# Fitting a helical minibinder to an M23 peptidase domain

A surface that mixes hydrocarbon with charge sets a binder two tasks: to cover the nonpolar side chains, and to compensate the polar groups that lose their water along the way. This site on a peptidase M23 domain-containing protein from Actinomycetes posed both, with valines and aromatic rings lying among arginines and exposed loop backbone. Every structure and every effect on binding described here came from computation rather than experiment.

Target sequence: MPLTLLLSILLALPVPHFGWPVDSARVVRRFDPPPQRWLPGHRGVDLSAPPGAVVRAAGAGTVVFVGTVAGNGVVSVSHAGGLRTTYQPVLARVTRGDHVAAGDELGLLAAGHPGCPTPACLHWGLRRGDVYLDPLALLGLGRVRLLPVERRGQR

Starting minibinder, 65 residues: MSEKYEKFLEEAAEQADSPEELEFLADMYNDLEGGDPTYSKEEYEEALNRYEFDENGKAVLREDR

Predicted complex (target, then binder):
């Protein structure tokens, strides 16, 4: 395939290599952050997957938290650009300080995530600094920006 | 503030190594509880300010409270 350089142009899409944290993920609850920080909301997305599914780092980084919240295991990974992803409920197989590549195992998906319509859901969160962001944006939702002629100046 | 939330907060403080981490764990707890907060803005802020972190990242109760 001597035309691989032309494929390089196609690969000029946004570079951050983020992927789904579980195989065959299905979004069952979308990002819906609360209007005020102290209020409940949905600071990530819920992905259905089987109990025991491998939970993978969505991108390369360093494990910065491994612990529990309300009895559920939680793992967070810090990435370049001040980004941080969080995964729960997870039976962690990593330790704080571990370096991971995109797709590396963080642990196994536990059952029992509240509000999940299936036996297990992964809550997957994204934050930059103190601002919560929709993690689905990591998966190439920015590709729409390559098509529109108009940019962010519109109101 | 409920006793359930107080127990969560104590457990979170034992795991967090910074005020930012404690806030992060509290945000996650609020989402897990299904959208029915059991505390006011003032209680939330007081709970997060209850702790300070020593040179090793260990949470300790503030002396000035």
């Amino acid at each position: 395939m001597p035309l691989t350089l032309l494929l390089s142009i196609l690969l000029a899409l946004p570079v951050p290599h983020f992927g789904w944290p579980v195989d065959s993920a299905r979004v069952v609850r979308r990002f819906d952050p609360p209007p005020q920080r102290w209020l409940p909301g949905h600071r990530g997305v819920d992905l259905s997957a089987p109990p025991g599914a491998v939970v993978r780092a969505a991108g390369a980084g360093t494990v910065v938290f491994v612990g529990t919240v309300a009895g559920n295991g939680v793992v967070s990974v810090s990435h370049a650009g001040g980004l941080r992803t969080t995964y729960q409920p997870v039976l962690a197989r990593v330790t704080r300080g571990d370096h991971v590549a995109a797709g590396d195992e963080l642990g196994l998906l536990a059952a029992g995530h509240p509000g999940c319509p299936t036996p297990a859901c992964l809550h997957w969160g994204l934050r930059r600094g103190d601002v919560y962001l929709d993690p689905l944006a990591l998966l190439g939702l920015g590709r729409v920006r390559l098509l529109p002629v108009e940019r962010r100046g519109q109101r | 503030m409920s006793e359930k939330y107080e127990k969560f907060l104590e457990e979170a403080a034992e795991q967090a190594d910074s005020p930012e981490e404690l806030e992060f764990l509290a945000d996650m707890y609020n989402d897990l509880e299904g959208g029915d907060p059991t505390y006011s803005k003032e209680e939330y802020e007081e709970a997060l300010n209850r702790y300070e972190f020593d040179e090793n990242g260990k949470a300790v109760l503030r002396e000035d409270r």

The binder's second helix supplied most of the starting interface, flanked by helices 1 and 3. Each variant was made from, and compared with, the reference, meaning the best design up to that point. Residues belong to the binder unless assigned to the target.

## 1. p.Asp27Ser/p.Asp31Asn

The p.Asp27Ser/p.Asp31Asn variant seemed, in the prediction, to bind less strongly than the starting reference. These helix 2 aspartates had formed salt bridges with target Arg43. Ser27 still hydrogen-bonded to target Tyr132, and Asn31 to target Arg43, but neutral groups apparently could not stand in for the lost charge.

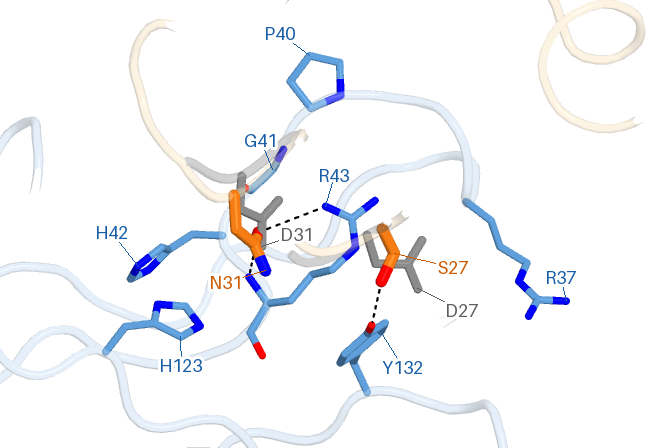
The p.Asp27Ser/p.Asp31Asn replacements, with old side chains in gray, new ones in orange and target residues, including Arg43 and Tyr132, in blue. The close-ups each come from a single predicted structure, whose polar contacts are dashed; the discussion ignores those that don't recur across predictions.

## 2. p.Glu21Tyr/p.Glu23Asp/p.Tyr39Lys/p.Ser40Ala

Predicted binding under p.Glu21Tyr/p.Glu23Asp/p.Tyr39Lys/p.Ser40Ala was impaired. In helix 2, Tyr21 lay against target Arg84 without the former salt bridge, and the shorter Asp23 scarcely reached target Arg37. These losses probably outweighed the closer contact of loop residue Ala40 with target Trp38.

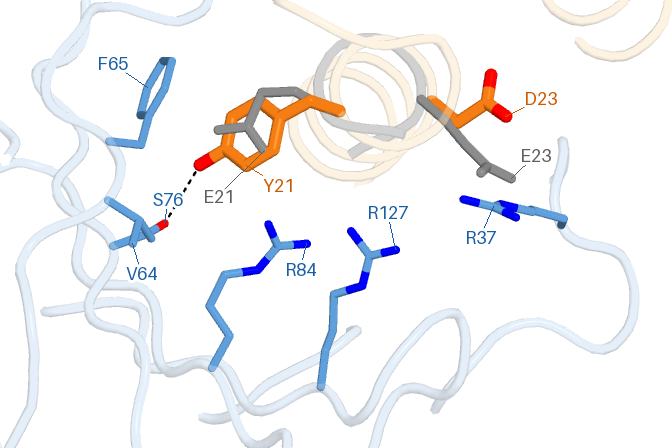
The p.Glu21Tyr/p.Glu23Asp replacements with target Arg37, Phe65 and Arg84.

## 3. p.Glu23Phe/p.Phe24Gln

With p.Glu23Phe/p.Phe24Gln built into helix 2, the binder was predicted to be a looser partner. Phe23 touched target Arg37 but could not pair with its charge. Gln24 hydrogen-bonded to target Arg127 while surrendering the ring's contacts with target Arg84 and Thr86. Either exchange could have been costly.

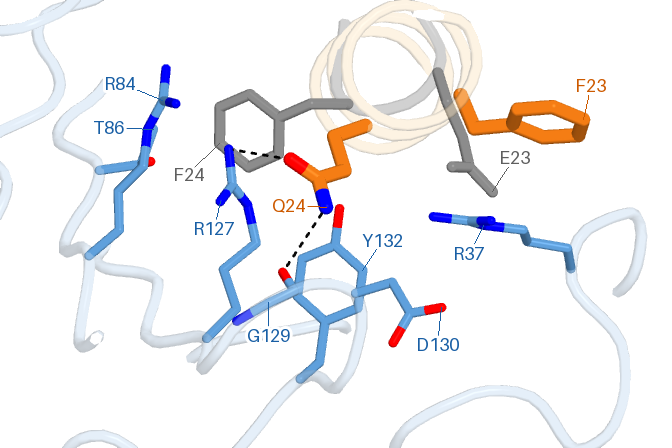
The p.Glu23Phe/p.Phe24Gln replacements with target Arg37, Arg84, Thr86 and Arg127.

## 4. p.Glu21Asp

The p.Glu21Asp variant was expected to bind much as the reference did. Aspartate gave up contact with target Phe65, but kept the salt bridge to target Arg84 and added another to target Arg96. Either acid appeared to serve, and the reference was retained.

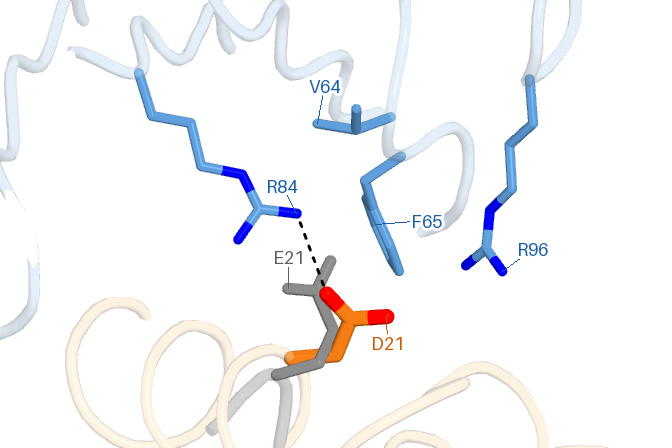
The p.Glu21Asp replacement with target Phe65, Arg84 and Arg96.

## 5. p.Asp27Glu

With p.Asp27Glu, the design ranked above the reference in predicted binding and took its place. The longer acid kept its hydrogen bond to target Tyr132, and its backbone still bonded to target Arg43, although the salt bridge to that arginine disappeared. The contacts did not explain the gain.

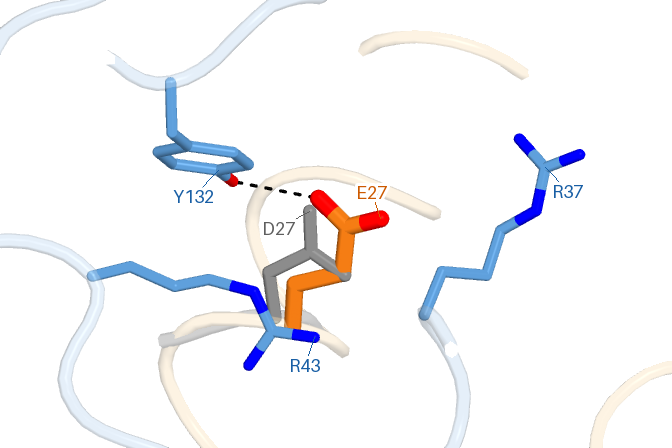
The p.Asp27Glu replacement with target Arg37, Arg43 and Tyr132.

## 6. p.Pro37Val

As modelled, the p.Pro37Val variant seemed to bind about as strongly as the reference. Neither proline nor valine at this loop position made lasting contact with the target, and the variant was set aside.

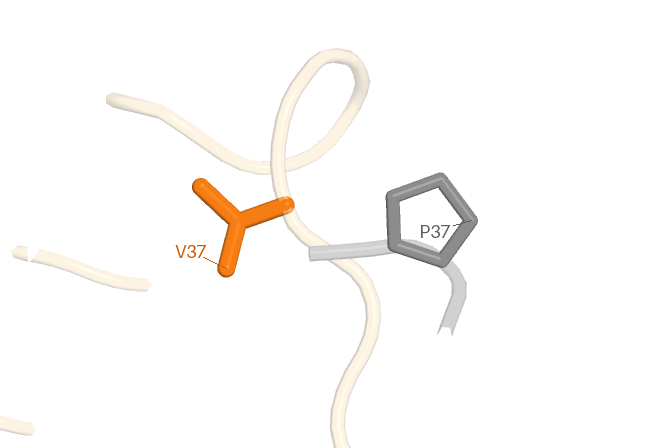
The p.Pro37Val replacement, with the old binder overlaid on the new pose and no target residue near enough to draw.

## 7. p.Glu20Asp/p.Tyr39Met

Computed binding under p.Glu20Asp/p.Tyr39Met was improved, and both replacements were carried forward. Neither Asp20 in helix 2 nor Met39 in the loop engaged the target steadily, and Tyr39 had only grazed target Trp38. The benefit may have been indirect: Glu45 in helix 3 gained a salt bridge to target Arg37, and Glu33 met target Ala70.

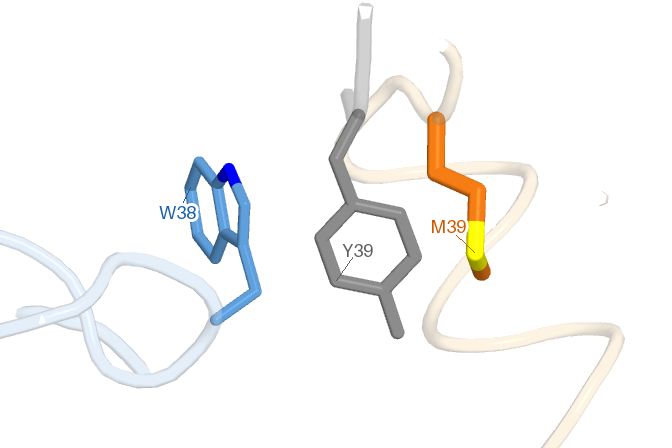
The p.Tyr39Met replacement with target Trp38.

## 8. p.Glu33Lys

Introducing p.Glu33Lys left the binder an essentially unchanged partner in the prediction, and the reference stood. Both side chains at this helix 2 position rested against target Ala70, suggesting that their methylene groups mattered more than their charge.

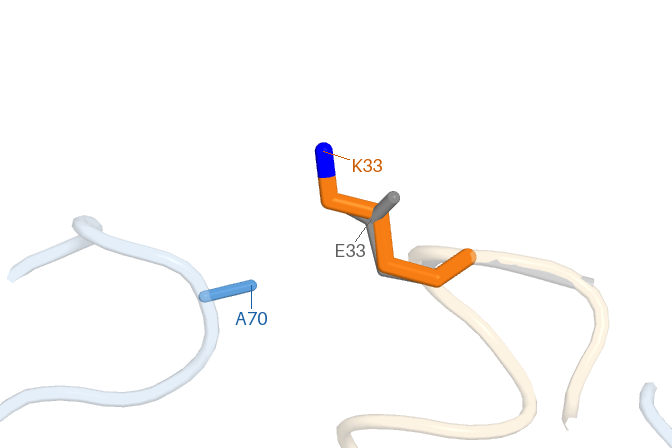
The p.Glu33Lys replacement with target Ala70.

## 9. p.Glu23Met/p.Glu33Phe/p.Gly35Ala/p.Glu45Lys

The p.Glu23Met/p.Glu33Phe/p.Gly35Ala/p.Glu45Lys variant was expected to bind far less avidly than the reference. Target Arg37 lost its salt bridges to Glu23 and Glu45, a plausible cause: Met23 offered only nonpolar contact, and Lys45 found no steady partner. Phe33 reached target Pro114 without rescuing the design, while Ala35, like glycine, merely brushed target Pro40.

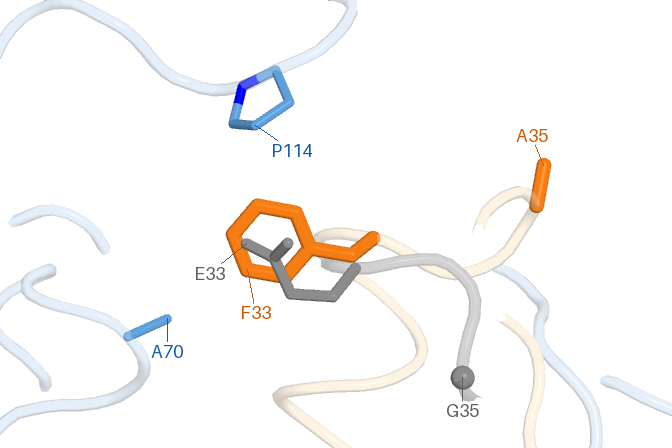
The p.Glu33Phe/p.Gly35Ala replacements with target Ala70 and Pro114.

## 10. p.Asp17Gln/p.Asn30Phe/p.Asp31Tyr/p.Glu45Gln

With p.Asp17Gln/p.Asn30Phe/p.Asp31Tyr/p.Glu45Gln, the design fell far below the reference in predicted binding. Removing the acids at 17, 31 and 45 broke salt bridges to target Arg96, Arg43 and Arg37, respectively. Bulky Tyr31 exchanged hydrogen bonds to the backbone of target Gly41 and Arg43 for bonds to target His42, Asp46, His113 and His123, and Phe30 met target Trp38. The binder shifted, and Glu21 lost its pairing with target Arg84. The new contacts apparently could not repay so much disruption.

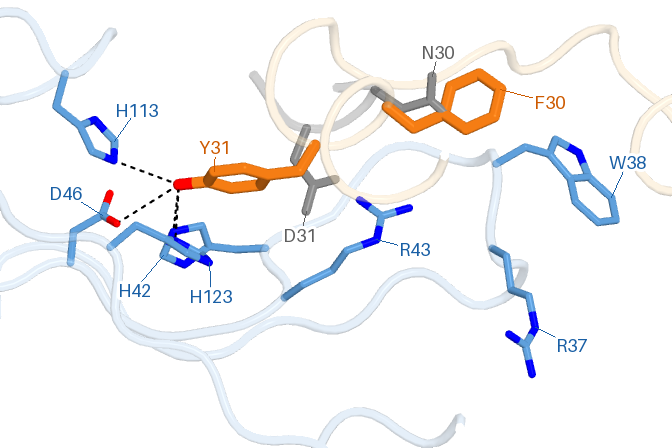
The p.Asn30Phe/p.Asp31Tyr replacements with target Trp38, His42, Arg43, Asp46, His113 and His123.

## 11. p.Phe8Thr/p.Glu23Thr/p.Leu32Lys/p.Glu45Gln

In the calculation, the p.Phe8Thr/p.Glu23Thr/p.Leu32Lys/p.Glu45Gln variant seemed to bind far less strongly than the reference. Target Arg37 was again stripped of its acidic partners. Lys32 in helix 2 lost leucine's contact with target Pro114, and Thr8 in helix 1 lost a faint touch on target Val69. Ionic and nonpolar losses may both have contributed.

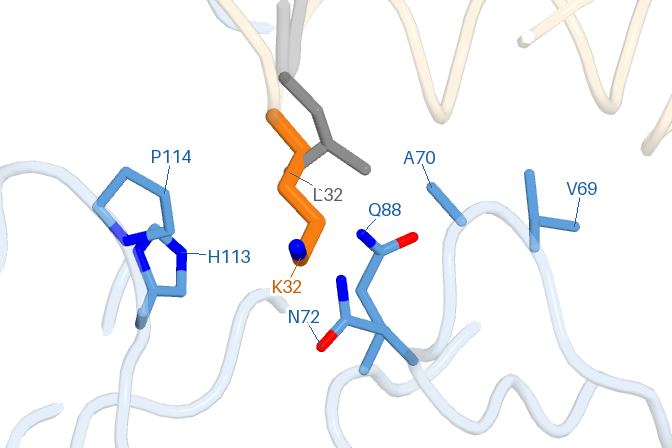
The p.Leu32Lys replacement with target Gln88 and Pro114.

## 12. p.Asn30Ile/p.Glu33Lys/p.Pro37Val/p.Ser40Thr

Predicted binding under p.Asn30Ile/p.Glu33Lys/p.Pro37Val/p.Ser40Thr was improved, and this variant became the reference. In helix 2, Ile30 traded a hydrogen bond to the backbone of target Trp38 for contact along the hydrophobic stretch of target Trp38, Leu39 and Pro40. Thr40 only skimmed that tryptophan, and Lys33 and Val37 had each made little difference alone. Ile30 was therefore the likeliest contributor, though it was not tested separately.

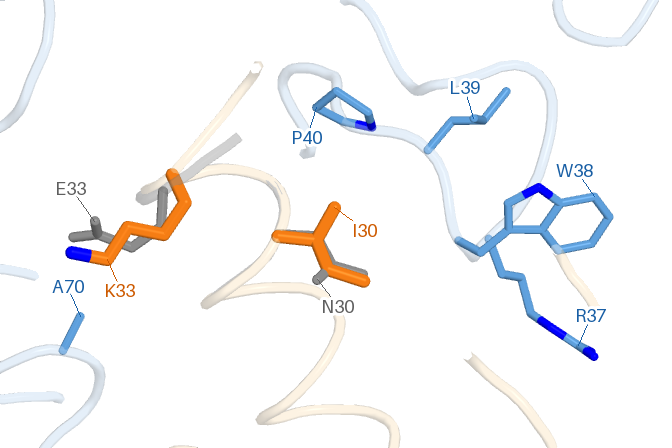
The p.Asn30Ile/p.Glu33Lys replacements with target Trp38, Leu39, Pro40 and Ala70.

## 13. p.Glu21Asp/p.Leu25Arg/p.Lys41Ile/p.Tyr44Thr

Once p.Glu21Asp/p.Leu25Arg/p.Lys41Ile/p.Tyr44Thr was introduced, the target was predicted to find the binder a far looser partner. Arg25 in helix 2 brought charge beside target Phe65, where leucine was probably the better match, and this time Asp21 failed to pair with target Arg84. In helix 3, Ile41 left target Trp38 for target Gln36 and Leu39, and Thr44 no longer reached target Arg37. The penalty could not be assigned to any one replacement.

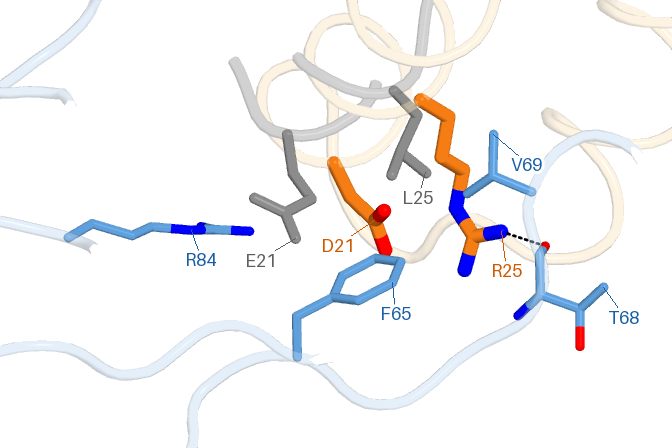
The p.Glu21Asp/p.Leu25Arg replacements with target Phe65, Val69 and Arg84.

## 14. p.Phe24Leu/p.Gly34Thr

The p.Phe24Leu/p.Gly34Thr variant was expected to bind much less avidly than the reference. Leu24 stayed against target Arg84, Arg127 and Tyr132 but lost target Thr86, and it had no aromatic face to offer the arginines. Thr34 settled against target Pro40, yet may have strained a loop suited to glycine. The modest contact changes did not fully explain so large a decline.

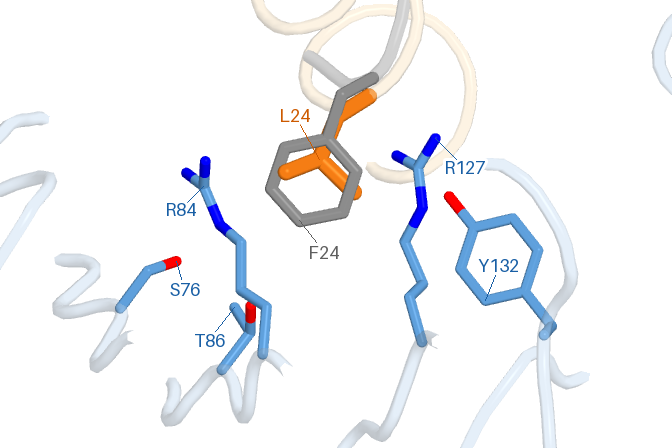
The p.Phe24Leu replacement with target Arg84, Thr86, Arg127 and Tyr132.

## 15. p.Gly34Ile

With p.Gly34Ile, the design ranked below the reference in computed binding. A glancing contact with target Pro40 gave way to an equally slight one with target Ala70, which explained little. Isoleucine, like threonine, is β-branched and may have resisted a loop conformation that glycine adopted easily.

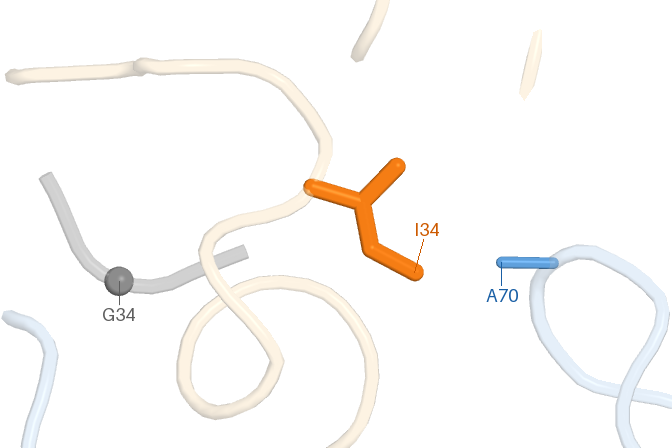
The p.Gly34Ile replacement with target Ala70, the old binder overlaid on the new pose.

## 16. p.Asp17Glu/p.Met28Ile/p.Leu32Phe/p.Lys41Tyr

As modelled, the p.Asp17Glu/p.Met28Ile/p.Leu32Phe/p.Lys41Tyr variant seemed to bind far more weakly than the reference. Glu17 and Tyr41 preserved contact with target Arg96 and Trp38, respectively. In helix 2, however, Ile28 lacked methionine's reach to target Val74, and Phe32 exchanged target Gln88 for target Asn72. Glu21 also switched its salt bridge from target Arg84 to target Arg96. Shape, as well as hydrophobicity, probably mattered along this helix.

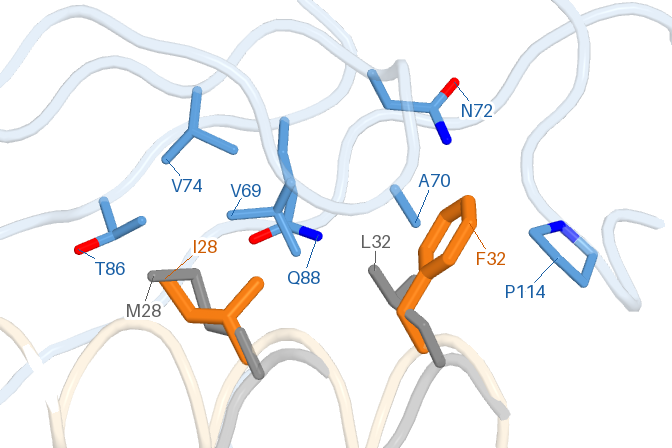
The p.Met28Ile/p.Leu32Phe replacements with target Val69, Asn72, Val74, Gln88 and Pro114.

## 17. p.Glu21Tyr

Predicted binding under p.Glu21Tyr was impaired. The ring lay against target Phe65 and Arg84 and hydrogen-bonded to target Ser76, but the arginine lost its salt bridge and its contact with Phe24. Since aspartate alone had been tolerated, negative charge appeared more useful here than added surface.

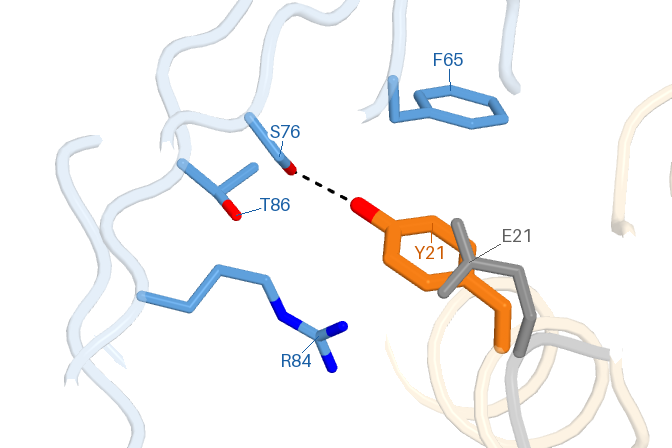
The p.Glu21Tyr replacement with target Phe65, Ser76 and Arg84.

## 18. p.Phe8Ile/p.Leu25Tyr

With p.Phe8Ile/p.Leu25Tyr built in, the binder was predicted to be a far looser partner. Ile8 lost phenylalanine's contact with target Val69, although Tyr25 touched both that valine and target Phe65. Farther along helix 2, Ile30 parted from target Leu39 and Leu32 from target Gln88, suggesting that the redistributed bulk had unsettled the helix.

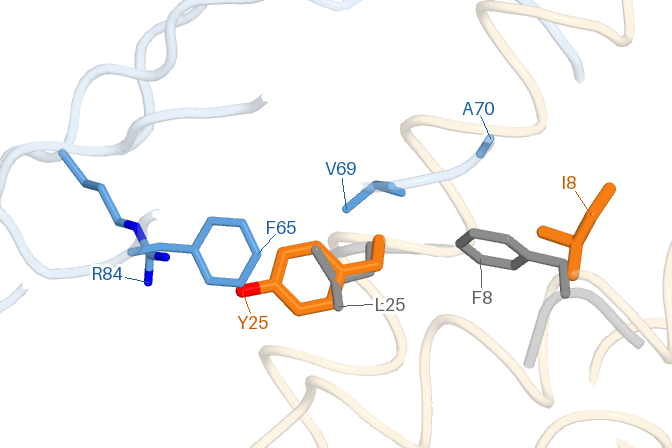
The p.Phe8Ile/p.Leu25Tyr replacements with target Phe65 and Val69.

## The resulting design and the preferences of the site

Variant 12 was the best design overall, with predicted binding far better than at the start. It carried p.Glu20Asp/p.Asp27Glu/p.Asn30Ile/p.Glu33Lys/p.Pro37Val/p.Tyr39Met/p.Ser40Thr.

Final sequence: MSEKYEKFLEEAAEQADSPDELEFLAEMYIDLKGGDVTMTKEEYEEALNRYEFDENGKAVLREDR

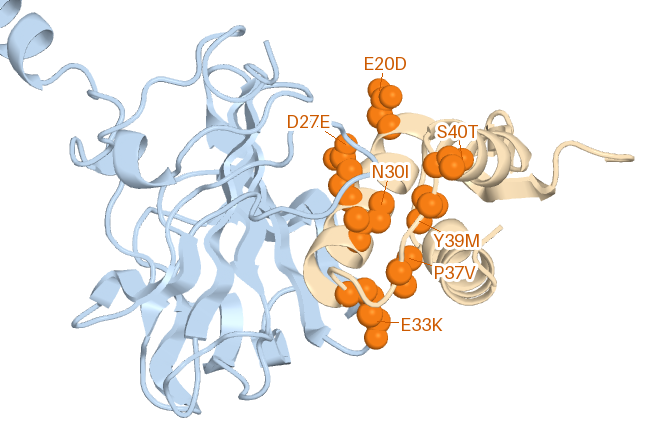
The whole final complex, with the target in pale blue, the binder in pale orange and side chains that differ from the start as orange spheres.

The predictions favored acids facing the target's arginines: Asp17 for target Arg96, Glu21 for target Arg84, Glu23 and Glu45 for target Arg37, and Asp31 for target Arg43 and the nearby backbone. At position 27, beside target Arg43 and Tyr132, they preferred glutamate to aspartate. Among these positions, only 21 and 27 were examined singly.

The favored nonpolar face placed aromatic Phe24 among target Arg84, Thr86, Arg127 and Tyr132, Leu25 on target Phe65, and Phe8 and flexible Met28 on target Val69, with the methionine extending to target Val74. Leu32 met target Gln88 and Pro114, while Ile30, Lys41 and Tyr44 gathered around target Trp38. Gln15 added a hydrogen bond to the backbone of target Thr68.

The predictions disfavored tyrosine at 21 and isoleucine in place of Gly34. On the less certain evidence of combined replacements, they also argued against neutralizing the other arginine-facing acids, removing the rings at 8 and 24, putting charge at 25 or 32, and reshaping the hydrophobic side chains at 25, 28 and 32.